# Fitting a minibinder to alkyl hydroperoxide reductase E

How does a small helical protein grip a surface that is part oil and part salt? On alkyl hydroperoxide reductase E from Cyanobacteriota, our site mixes loops rich in phenylalanine and leucine with lysine, arginine and glutamate. A binder must cover the nonpolar groups without stranding the charges away from water.

Every structure and outcome here is computed, and nothing has been measured.

Target sequence: MAIEVGRPAPDFTLDGSQGPVTLSQYRGKNNVLLAFYPGDFTPVCTKELTCFVEDWSKFQGKDTVILGISSGSVDSKSKFAQSLGAQFPLLSDGEKRVAGLYDVSGFLGVARAYFIVDKQGVLRYKHVEALPFFKREDEELLGVLAEL

Starting binder, 88 residues: LPEFSSSERRRLMRILAERYYRKTGKKIENPYDDPEELFKDFMEDYGIDFEEFKRMSFEYMMGELSEESERKMQRILELMKEVLRENQ

Backbone model:
């Protein structure tokens, strides 16, 4: 089953730092940035999510919520979100089921990937990073959102 | 360690796919479909052990690079920067 820009994004429910989140709850309300990251408390992931924290008001200004997704426990997500000061949920995909729905696979089975889902639930952007230490600039993501 | 902008990363992947095509005759329409194969090909061109590069890439992400591995990784990332400059 291929993930394709212009098609409906697969729905899911995951527990996380702010409780359960279902992607479709945002339909009609917000764009959604799905940010798959390799692991909590690692330097590259911390830098990436810190940038999202710093730019939170810019994402809100584009009616966009951010969902960070990685394996690991809900407790780890709660602790990581607290340490970052994140106002957005970090979601536990412990068995990588949702990563599988989004065809997220990467170098060494560890992937950093970004998806933007519009208010109609349609996938408008996808990108999987080629190396686990590469990260996407917020400006690129905000630029995509500005054209929705 | 050297960092790469989003545009540099996109250009690098296109360059790696082009080098792979010139070497193998196999055209890869989307370089992000199999980035591992492209980096393996690149490392082979420079005599770099690909399994070692994979291990160091994971260690870098985890913040666990040794001083020796950090020097090796810096050299590899600088090679990638040089490839970008040569293909402007």
């Amino acid at each position: 089953m291929a993930i394709e820009v212009g098609r409906p994004a697969p729905d899911f429910t995951l527990d996380g730092s702010q409780g359960p989140v279902t992607l479709s709850q945002y339909r009609g309300k917000n764009n959604v940035l799905l940010a798959f990251y390799p692991g909590d408390f690692t330097p590259v992931c911390t830098k990436e999510l810190t940038c999202f924290v710093e730019d939170w008001s810019k994402f809100q200004g584009k009616d966009t919520v951010i969902l960070g997704i990685s394996s690991g426990s809900v407790d780890s997500k709660s602790k990581f979100a607290q340490s970052l000061g994140a106002q957005f949920p970090l979601l536990s995909d412990g068995e990588k089921r949702v990563a599988g729905l989004y065809d997220v696979s990467g170098f060494l089975g560890v992937a950093r990937a970004y998806f933007i889902v519009d208010k109609q639930g349609v996938l408008r952007y996808k990108h999987v990073e080629a190396l686990p230490f590469f990260k996407r600039e917020d400006e690129e993501l905000l630029g995509v959102l500005a054209e929705l | 360690l050297p960092e790469f902008s989003s545009s540099e990363r996109r250009r690098l992947m296109r360059i790696l796919a082009e080098r792979y095509y010139r070497k193998t005759g196999k055209k890869i329409e989307n370089p992000y479909d199999d980035p591992e194969e492209l980096f393996k090909d690149f490392m082979e061109d420079y005599g770099i052990d690909f399994e070692e590069f994979k291990r160091m890439s994971f260690e870098y992400m985890m913040g666990e690079l040794s001083e020796e591995s950090e020097r090796k990784m810096q050299r590899i990332l600088e090679l990638m920067k040089e490839v970008l400059r040569e293909n402007q």

All replacements are in the binder. Each mutant is made from, and compared with, the best so far, which we call the working design.

## 1. S6H

S6, in the binder's first helix, hydrogen-bonds to target R136 and E140. Is S6H predicted to bind better, worse or the same?

Result: Worse. The model cannot place this mutant with confidence, so we have no reliable contacts to explain why.

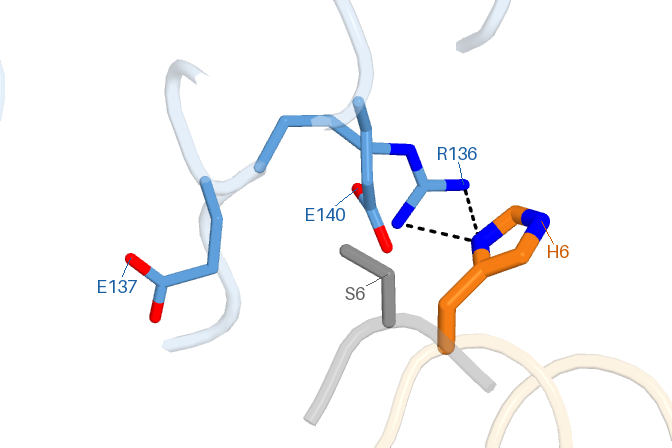
S6H near target R136, E137 and E140, with the old side chain gray, the new one orange and target residues blue. Only one of the repeated predictions is pictured each time, with dashes for its possible hydrogen bonds; the text goes by what most predictions agree on, which may be fewer bonds.

## 2. R10Q

Nearby, binder R10 forms a salt bridge with target E140 but sits close to the like charge of R136. What is the verdict on R10Q?

Result: Neutral, with predicted binding about unchanged. Q10 makes no lasting contact. Perhaps losing an attraction and a repulsion together evens out.

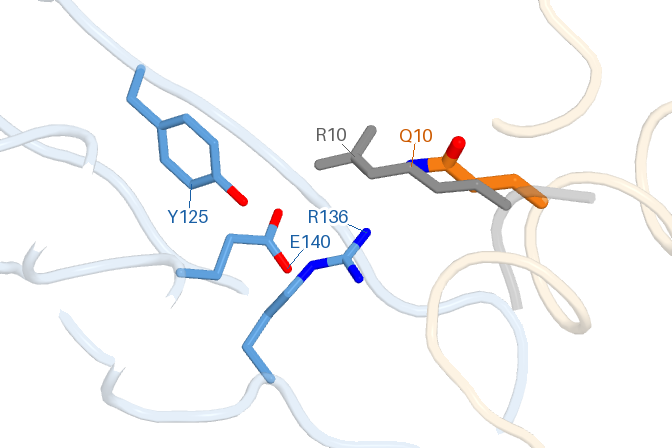
R10Q near target Y125, R136 and E140.

## 3. R9S+P35A

Binder R9 pairs with target E129, leans on F134 and hydrogen-bonds to the K135 backbone, close to positive R136. P35, in the second helix, touches target A130. Does R9S+P35A improve predicted binding?

Result: Yes, greatly, and this becomes the working design. S9 keeps target F134 and hydrogen-bonds to R136, while A35 touches both F107 and A130. Binder S6 trades its bond to target R136 for bonds to E137, and binder L1 reaches target F133. Relieved repulsion and a snugger fit are both plausible, but we cannot divide the credit.

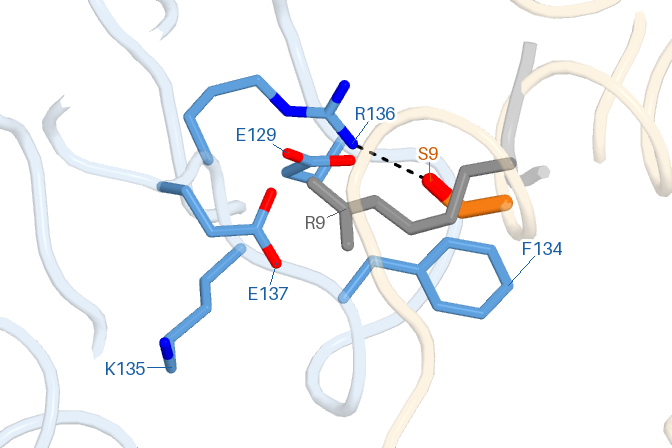
R9S near target E129, F134, K135 and R136.

## 4. R10Q

Binder R10 still lies by target E140 and R136. With serine now at position 9, what would you anticipate from R10Q?

Result: Essentially no predicted change. Q10 only grazes those two residues, again suggesting that the salt bridge brings little net benefit.

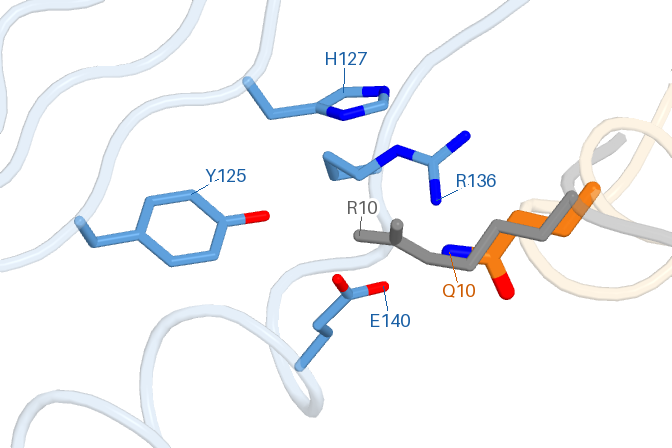
R10Q near target H127, R136 and E140.

## 5. S6T+K54R

Binder S6 hydrogen-bonds to target E137 and E140. K54, in the third helix, rests against target F107 and L108. Does S6T+K54R hurt predicted binding?

Result: No, it is essentially neutral. T6 bonds to target E137 and the K135 backbone, while R54 bonds to the F107 backbone and keeps L108. Both replacements preserve the original chemistry, which may be why little changes.

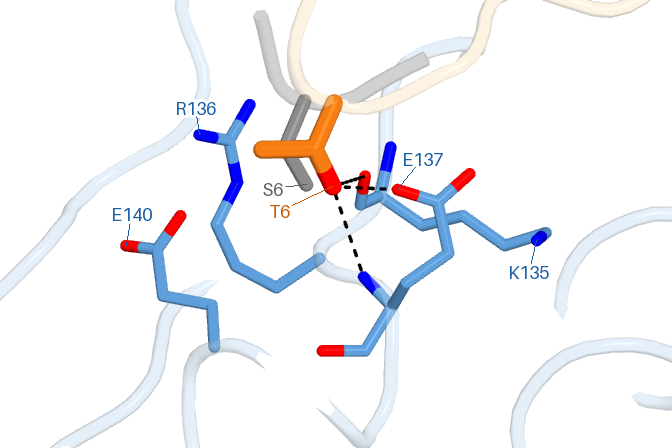
S6T near target K135, R136, E137 and E140.

## 6. S6P

Binder S6 uses its backbone as well as its hydroxyl to hold target E137. Should we expect S6P to bind better, worse or the same?

Result: Worse. P6 lies against target R136 and E137 without hydrogen bonds, and binder F39 and F53 lose target F134 and F133, respectively. Proline has neither a backbone NH nor a polar side chain, a likely handicap here.

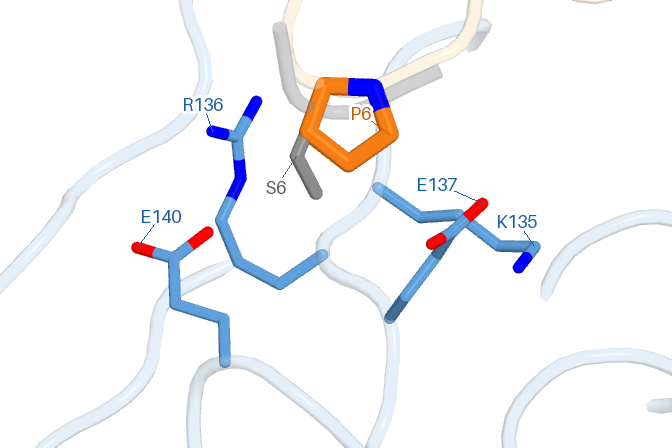
S6P near target R136, E137 and E140.

## 7. S9Y+K54F

Binder S9 touches target F134 and bonds to R136, while K54 lies along target F107 and L108. What is the verdict on S9Y+K54F?

Result: Unfavourable, with weaker predicted binding. Y9 meets target H127, F134 and R136, and F54 meets F107, L131 and P132. The whole binder shifts, and its M13 loses target A130. Making room for either ring may disturb the fit.

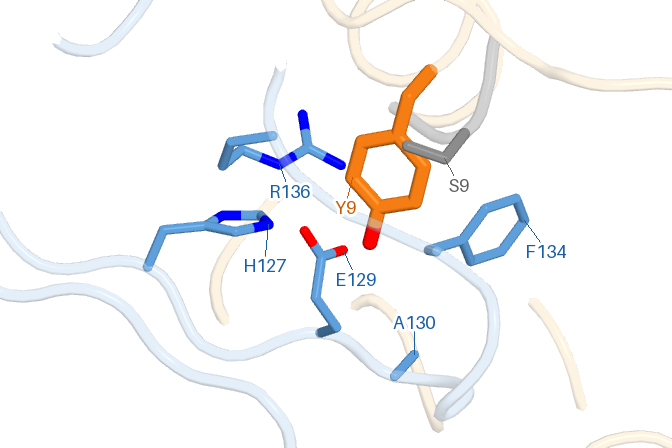
S9Y near target H127, F134 and R136.

## 8. A35E

Binder A35 sets its methyl group against target F107 and A130. Is binding predicted to improve with A35E?

Result: No, it worsens. E35 has the same neighbours, so contacts alone give no explanation. A bulkier, charged group may sit poorly on this nonpolar patch.

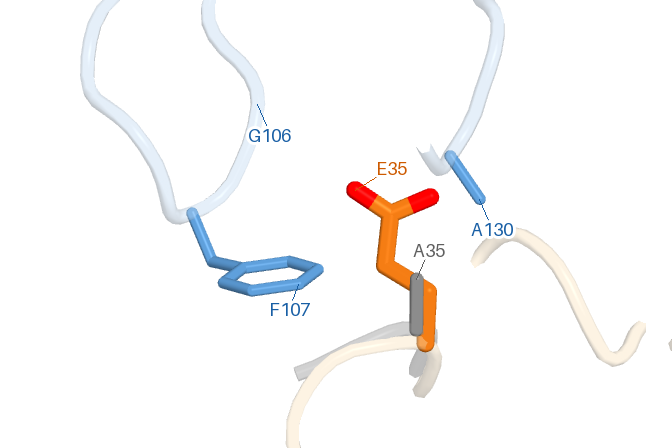
A35E near target G106, F107 and A130.

## 9. K54E

Binder K54 touches target F107 and L108 but has no salt bridge to the target. What would you anticipate from K54E?

Result: Essentially no predicted change. E54 keeps target L108 and lets go of F107. Since reversal is tolerated, the charge here probably matters little.

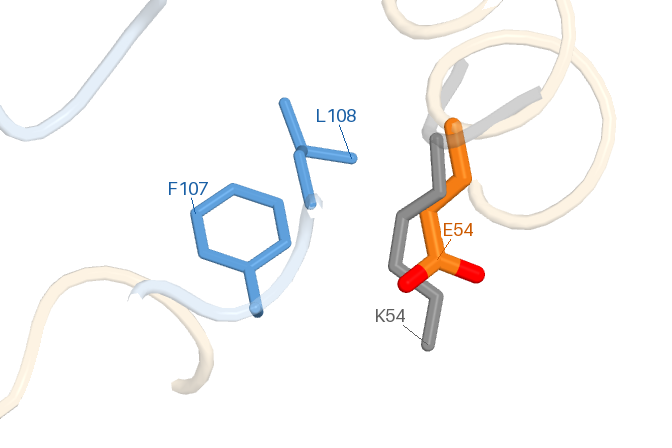
K54E near target F107 and L108.

## 10. S6P+M61P

Binder S6 bonds to target E137 and E140, and M61, in the third helix, nestles among target P38, L108, V110 and P132. Does S6P+M61P hurt predicted binding?

Result: Yes, it suffers. P6 again loses its hydrogen bonds. P61 keeps only target P132 and adds a backbone bond to T42. Proline can disrupt a helix, but S6P is unfavourable alone, so the share due to M61P is unclear.

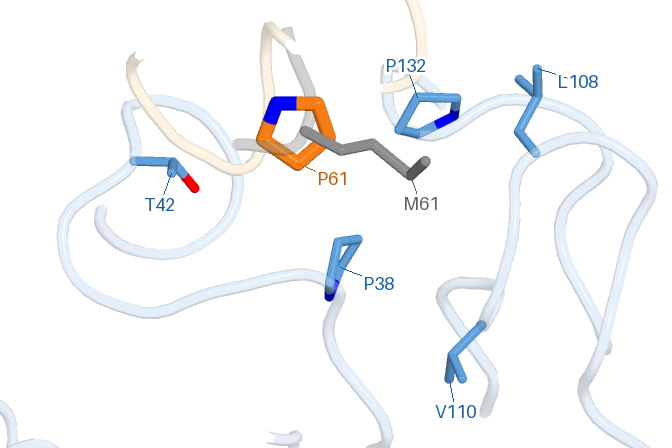
M61P near target P38, T42, V110 and P132.

## 11. S6H+M61L

Take the same binder positions, S6 by the target's glutamates and M61 in its nonpolar cluster. Is S6H+M61L predicted to be better, worse or the same?

Result: Far worse. H6 bonds to target R136 and E140, while L61 keeps P38 and P132 but loses L108 and V110. Branched leucine may lack methionine's reach, though this pair alone cannot assign blame.

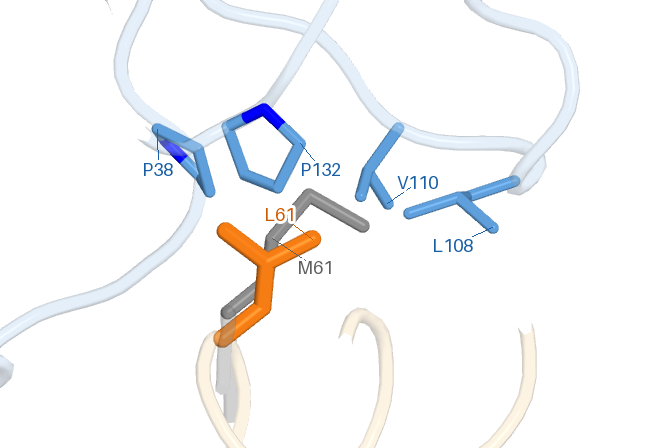
M61L near target P38, L108, V110 and P132.

## 12. A35W

Return to binder A35, against target F107 and A130. What is the verdict on A35W?

Result: Unfavourable, with weaker predicted binding. W35 adds target L131, but binder E36 and F50 both lose target F107. The large ring seems to gain its contact at its neighbours' expense.

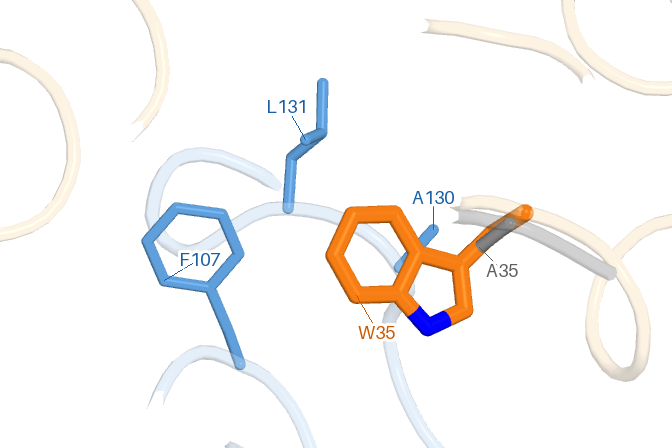
A35W near target F107, A130 and L131.

## 13. L1V+S5T

In the binder's opening loop, L1 touches target F133 and S5 just brushes E137. Does L1V+S5T strengthen predicted binding?

Result: No, it stays about the same. V1 has no persistent partner, and T5 still only skims target E137. These side chains appear to contribute little.

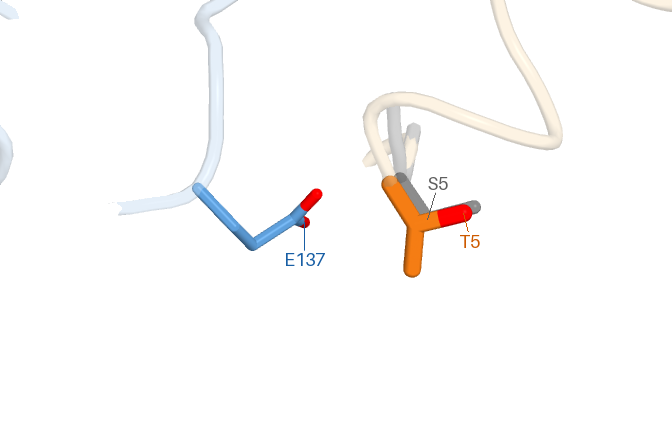
S5T near target E137.

## 14. A35M+E36M

Binder A35 and E36 both touch target F107, and A35 also meets A130. What would you anticipate from A35M+E36M?

Result: A large predicted decline. M35 contacts target G106 and A130 but leaves F107, which M36 still touches. Crowding at 35 would fit the earlier mutants, although E36M may also contribute.

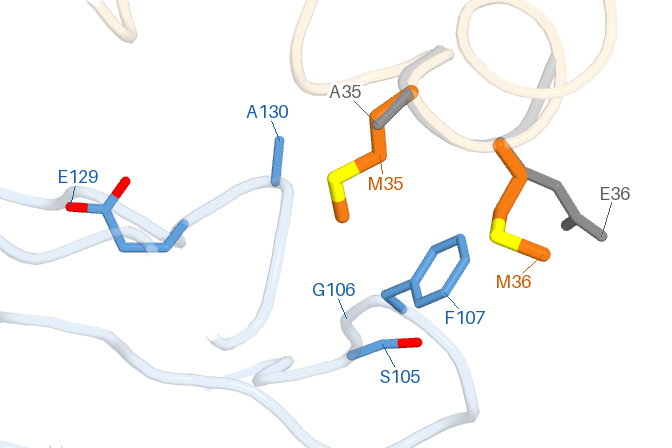
A35M+E36M near target G106, F107 and A130.

## 15. S9L+K54F

Binder S9 sits by target F134 and R136, and K54 by F107 and L108. Does S9L+K54F hurt predicted binding?

Result: Yes, badly. L9 keeps target F134 but loses the bond to R136, and F54 keeps lysine's partners. Binder L1, F39 and F53 lose contacts with target F133 or F134, suggesting poorer seating. Mutant 7 also contains K54F, so neither position can be singled out.

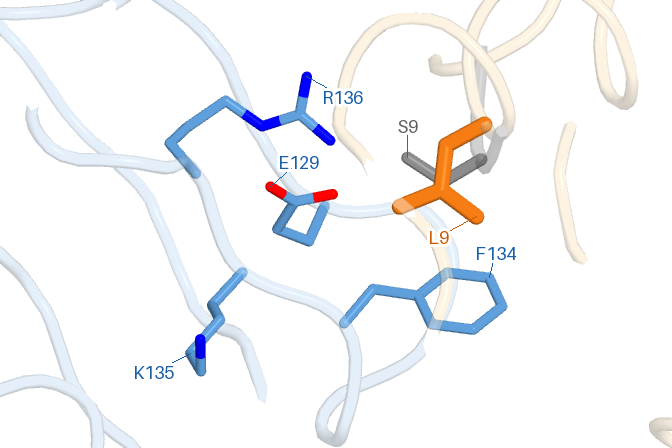
S9L near target E129, F134 and R136.

## 16. G63Q

Binder G63, in the loop after the third helix, hardly reaches target T42. Is G63Q predicted to be better, worse or the same?

Result: About the same. Q63 bonds to the backbone of target F41 and touches T42 and P43. Contacts at the rim may do little more than replace water.

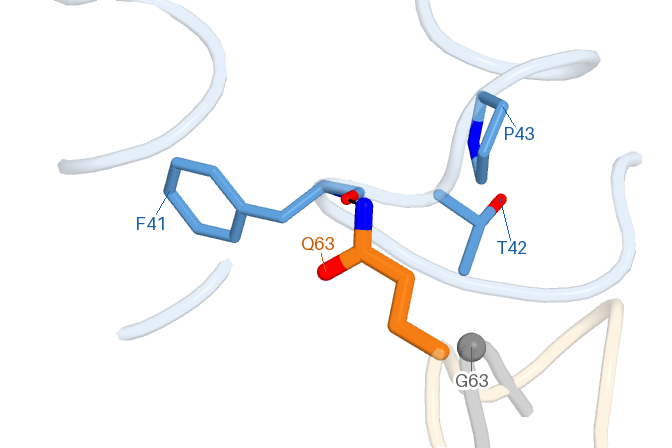
G63Q near target F41, T42 and P43.

## 17. S6H

Binder S6 bonds to target E137 and E140 in the working design, which carries R9S+P35A. What is the verdict on S6H here?

Result: Favourable: predicted binding improves, and this becomes the working design. H6 lies against target E140 and hydrogen-bonds to it. Binder F4 now pairs backbone to backbone with target F133 and K135, plausibly driving the gain, although binder S9 loses its bond to target R136.

The same replacement fares worse in mutant 1, so histidine's value evidently depends on its setting, perhaps on the smaller residue at 9. This result also implicates M61L in mutant 11's decline.

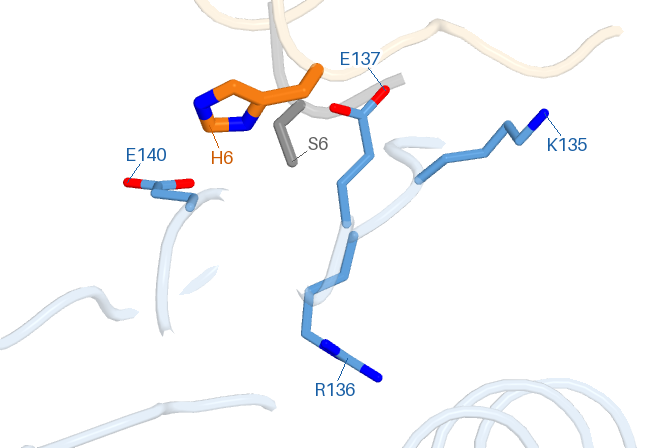
S6H near target K135, R136, E137 and E140.

## 18. A35G

Binder A35 now touches only target F107. Does A35G improve predicted binding?

Result: No, it is far worse. G35 has no stable contact, and binder F4 loses its backbone pairing with target F133. Glycine removes the methyl group and may loosen the helix. Position 35 seems to need a side chain, but a small one.

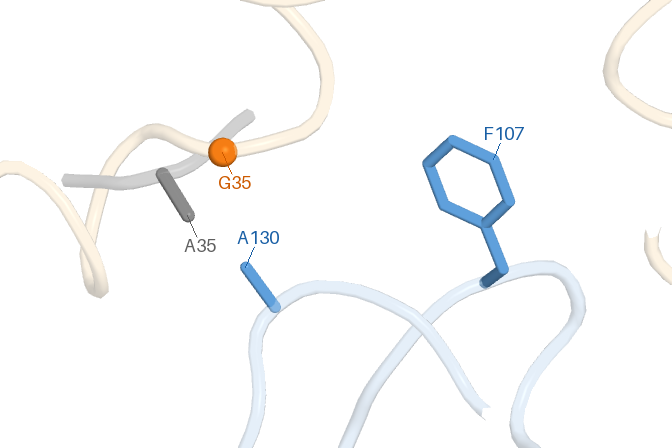
A35G near target F107 and A130.

## 19. Y60T

Binder Y60, in the third helix, spans target V44, P132 and F133. What would you anticipate from Y60T?

Result: A large predicted decline. T60 keeps only target F133, and binder F4 again loses its pairing with that residue. Threonine is probably too short to cover what the ring does.

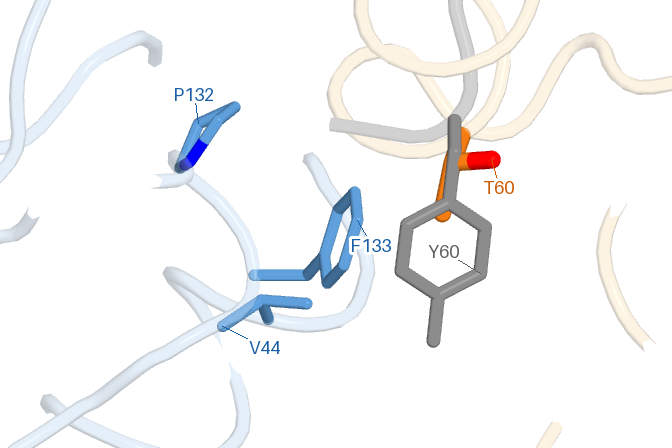
Y60T near target V44, P132 and F133.

## What this target wants

The best design is mutant 17, carrying S6H+R9S+P35A. It has a confidently modelled interface and is predicted to bind far better than the start.

Final binder: LPEFSHSESRRLMRILAERYYRKTGKKIENPYDDAEELFKDFMEDYGIDFEEFKRMSFEYMMGELSEESERKMQRILELMKEVLRENQ

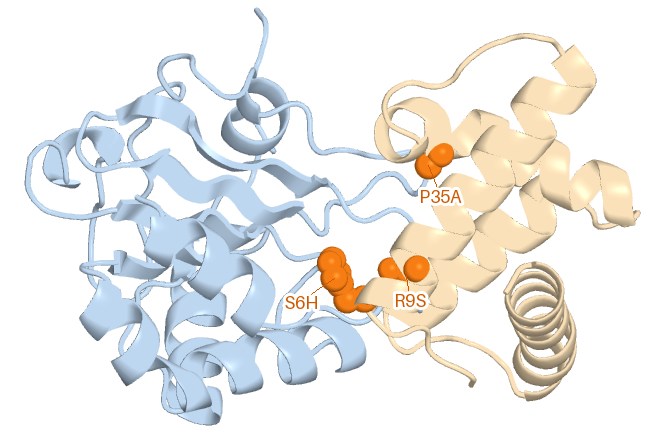
The final complex, with the target pale blue, the binder pale orange and side chains that differ from the start as orange spheres.

The predictions favour close nonpolar cover of target F107, L108 and the loop from A130 to F134. Binder F4, M13, F39, F50 and F53 supply much of it, though none is varied here. Beside them, the models prefer a broad ring at binder position 60, methionine's long, flexible chain at 61 and alanine at 35.

At the charged edge, they favour a small serine at binder position 9 and, with S9 and A35 in place, histidine at 6 facing target E140, with F4 pairing along the target's backbone. Binder positions 1, 5, 10 and 63 look tolerant, and 54 accepts either charge.

The predictions argue against proline at 6, glycine or bulky residues at 35, and shorter side chains at 60 or 61. They also disfavour combining a large hydrophobic residue at 9 with phenylalanine at 54. On this surface, added bulk and extra contacts do not by themselves promise stronger predicted binding.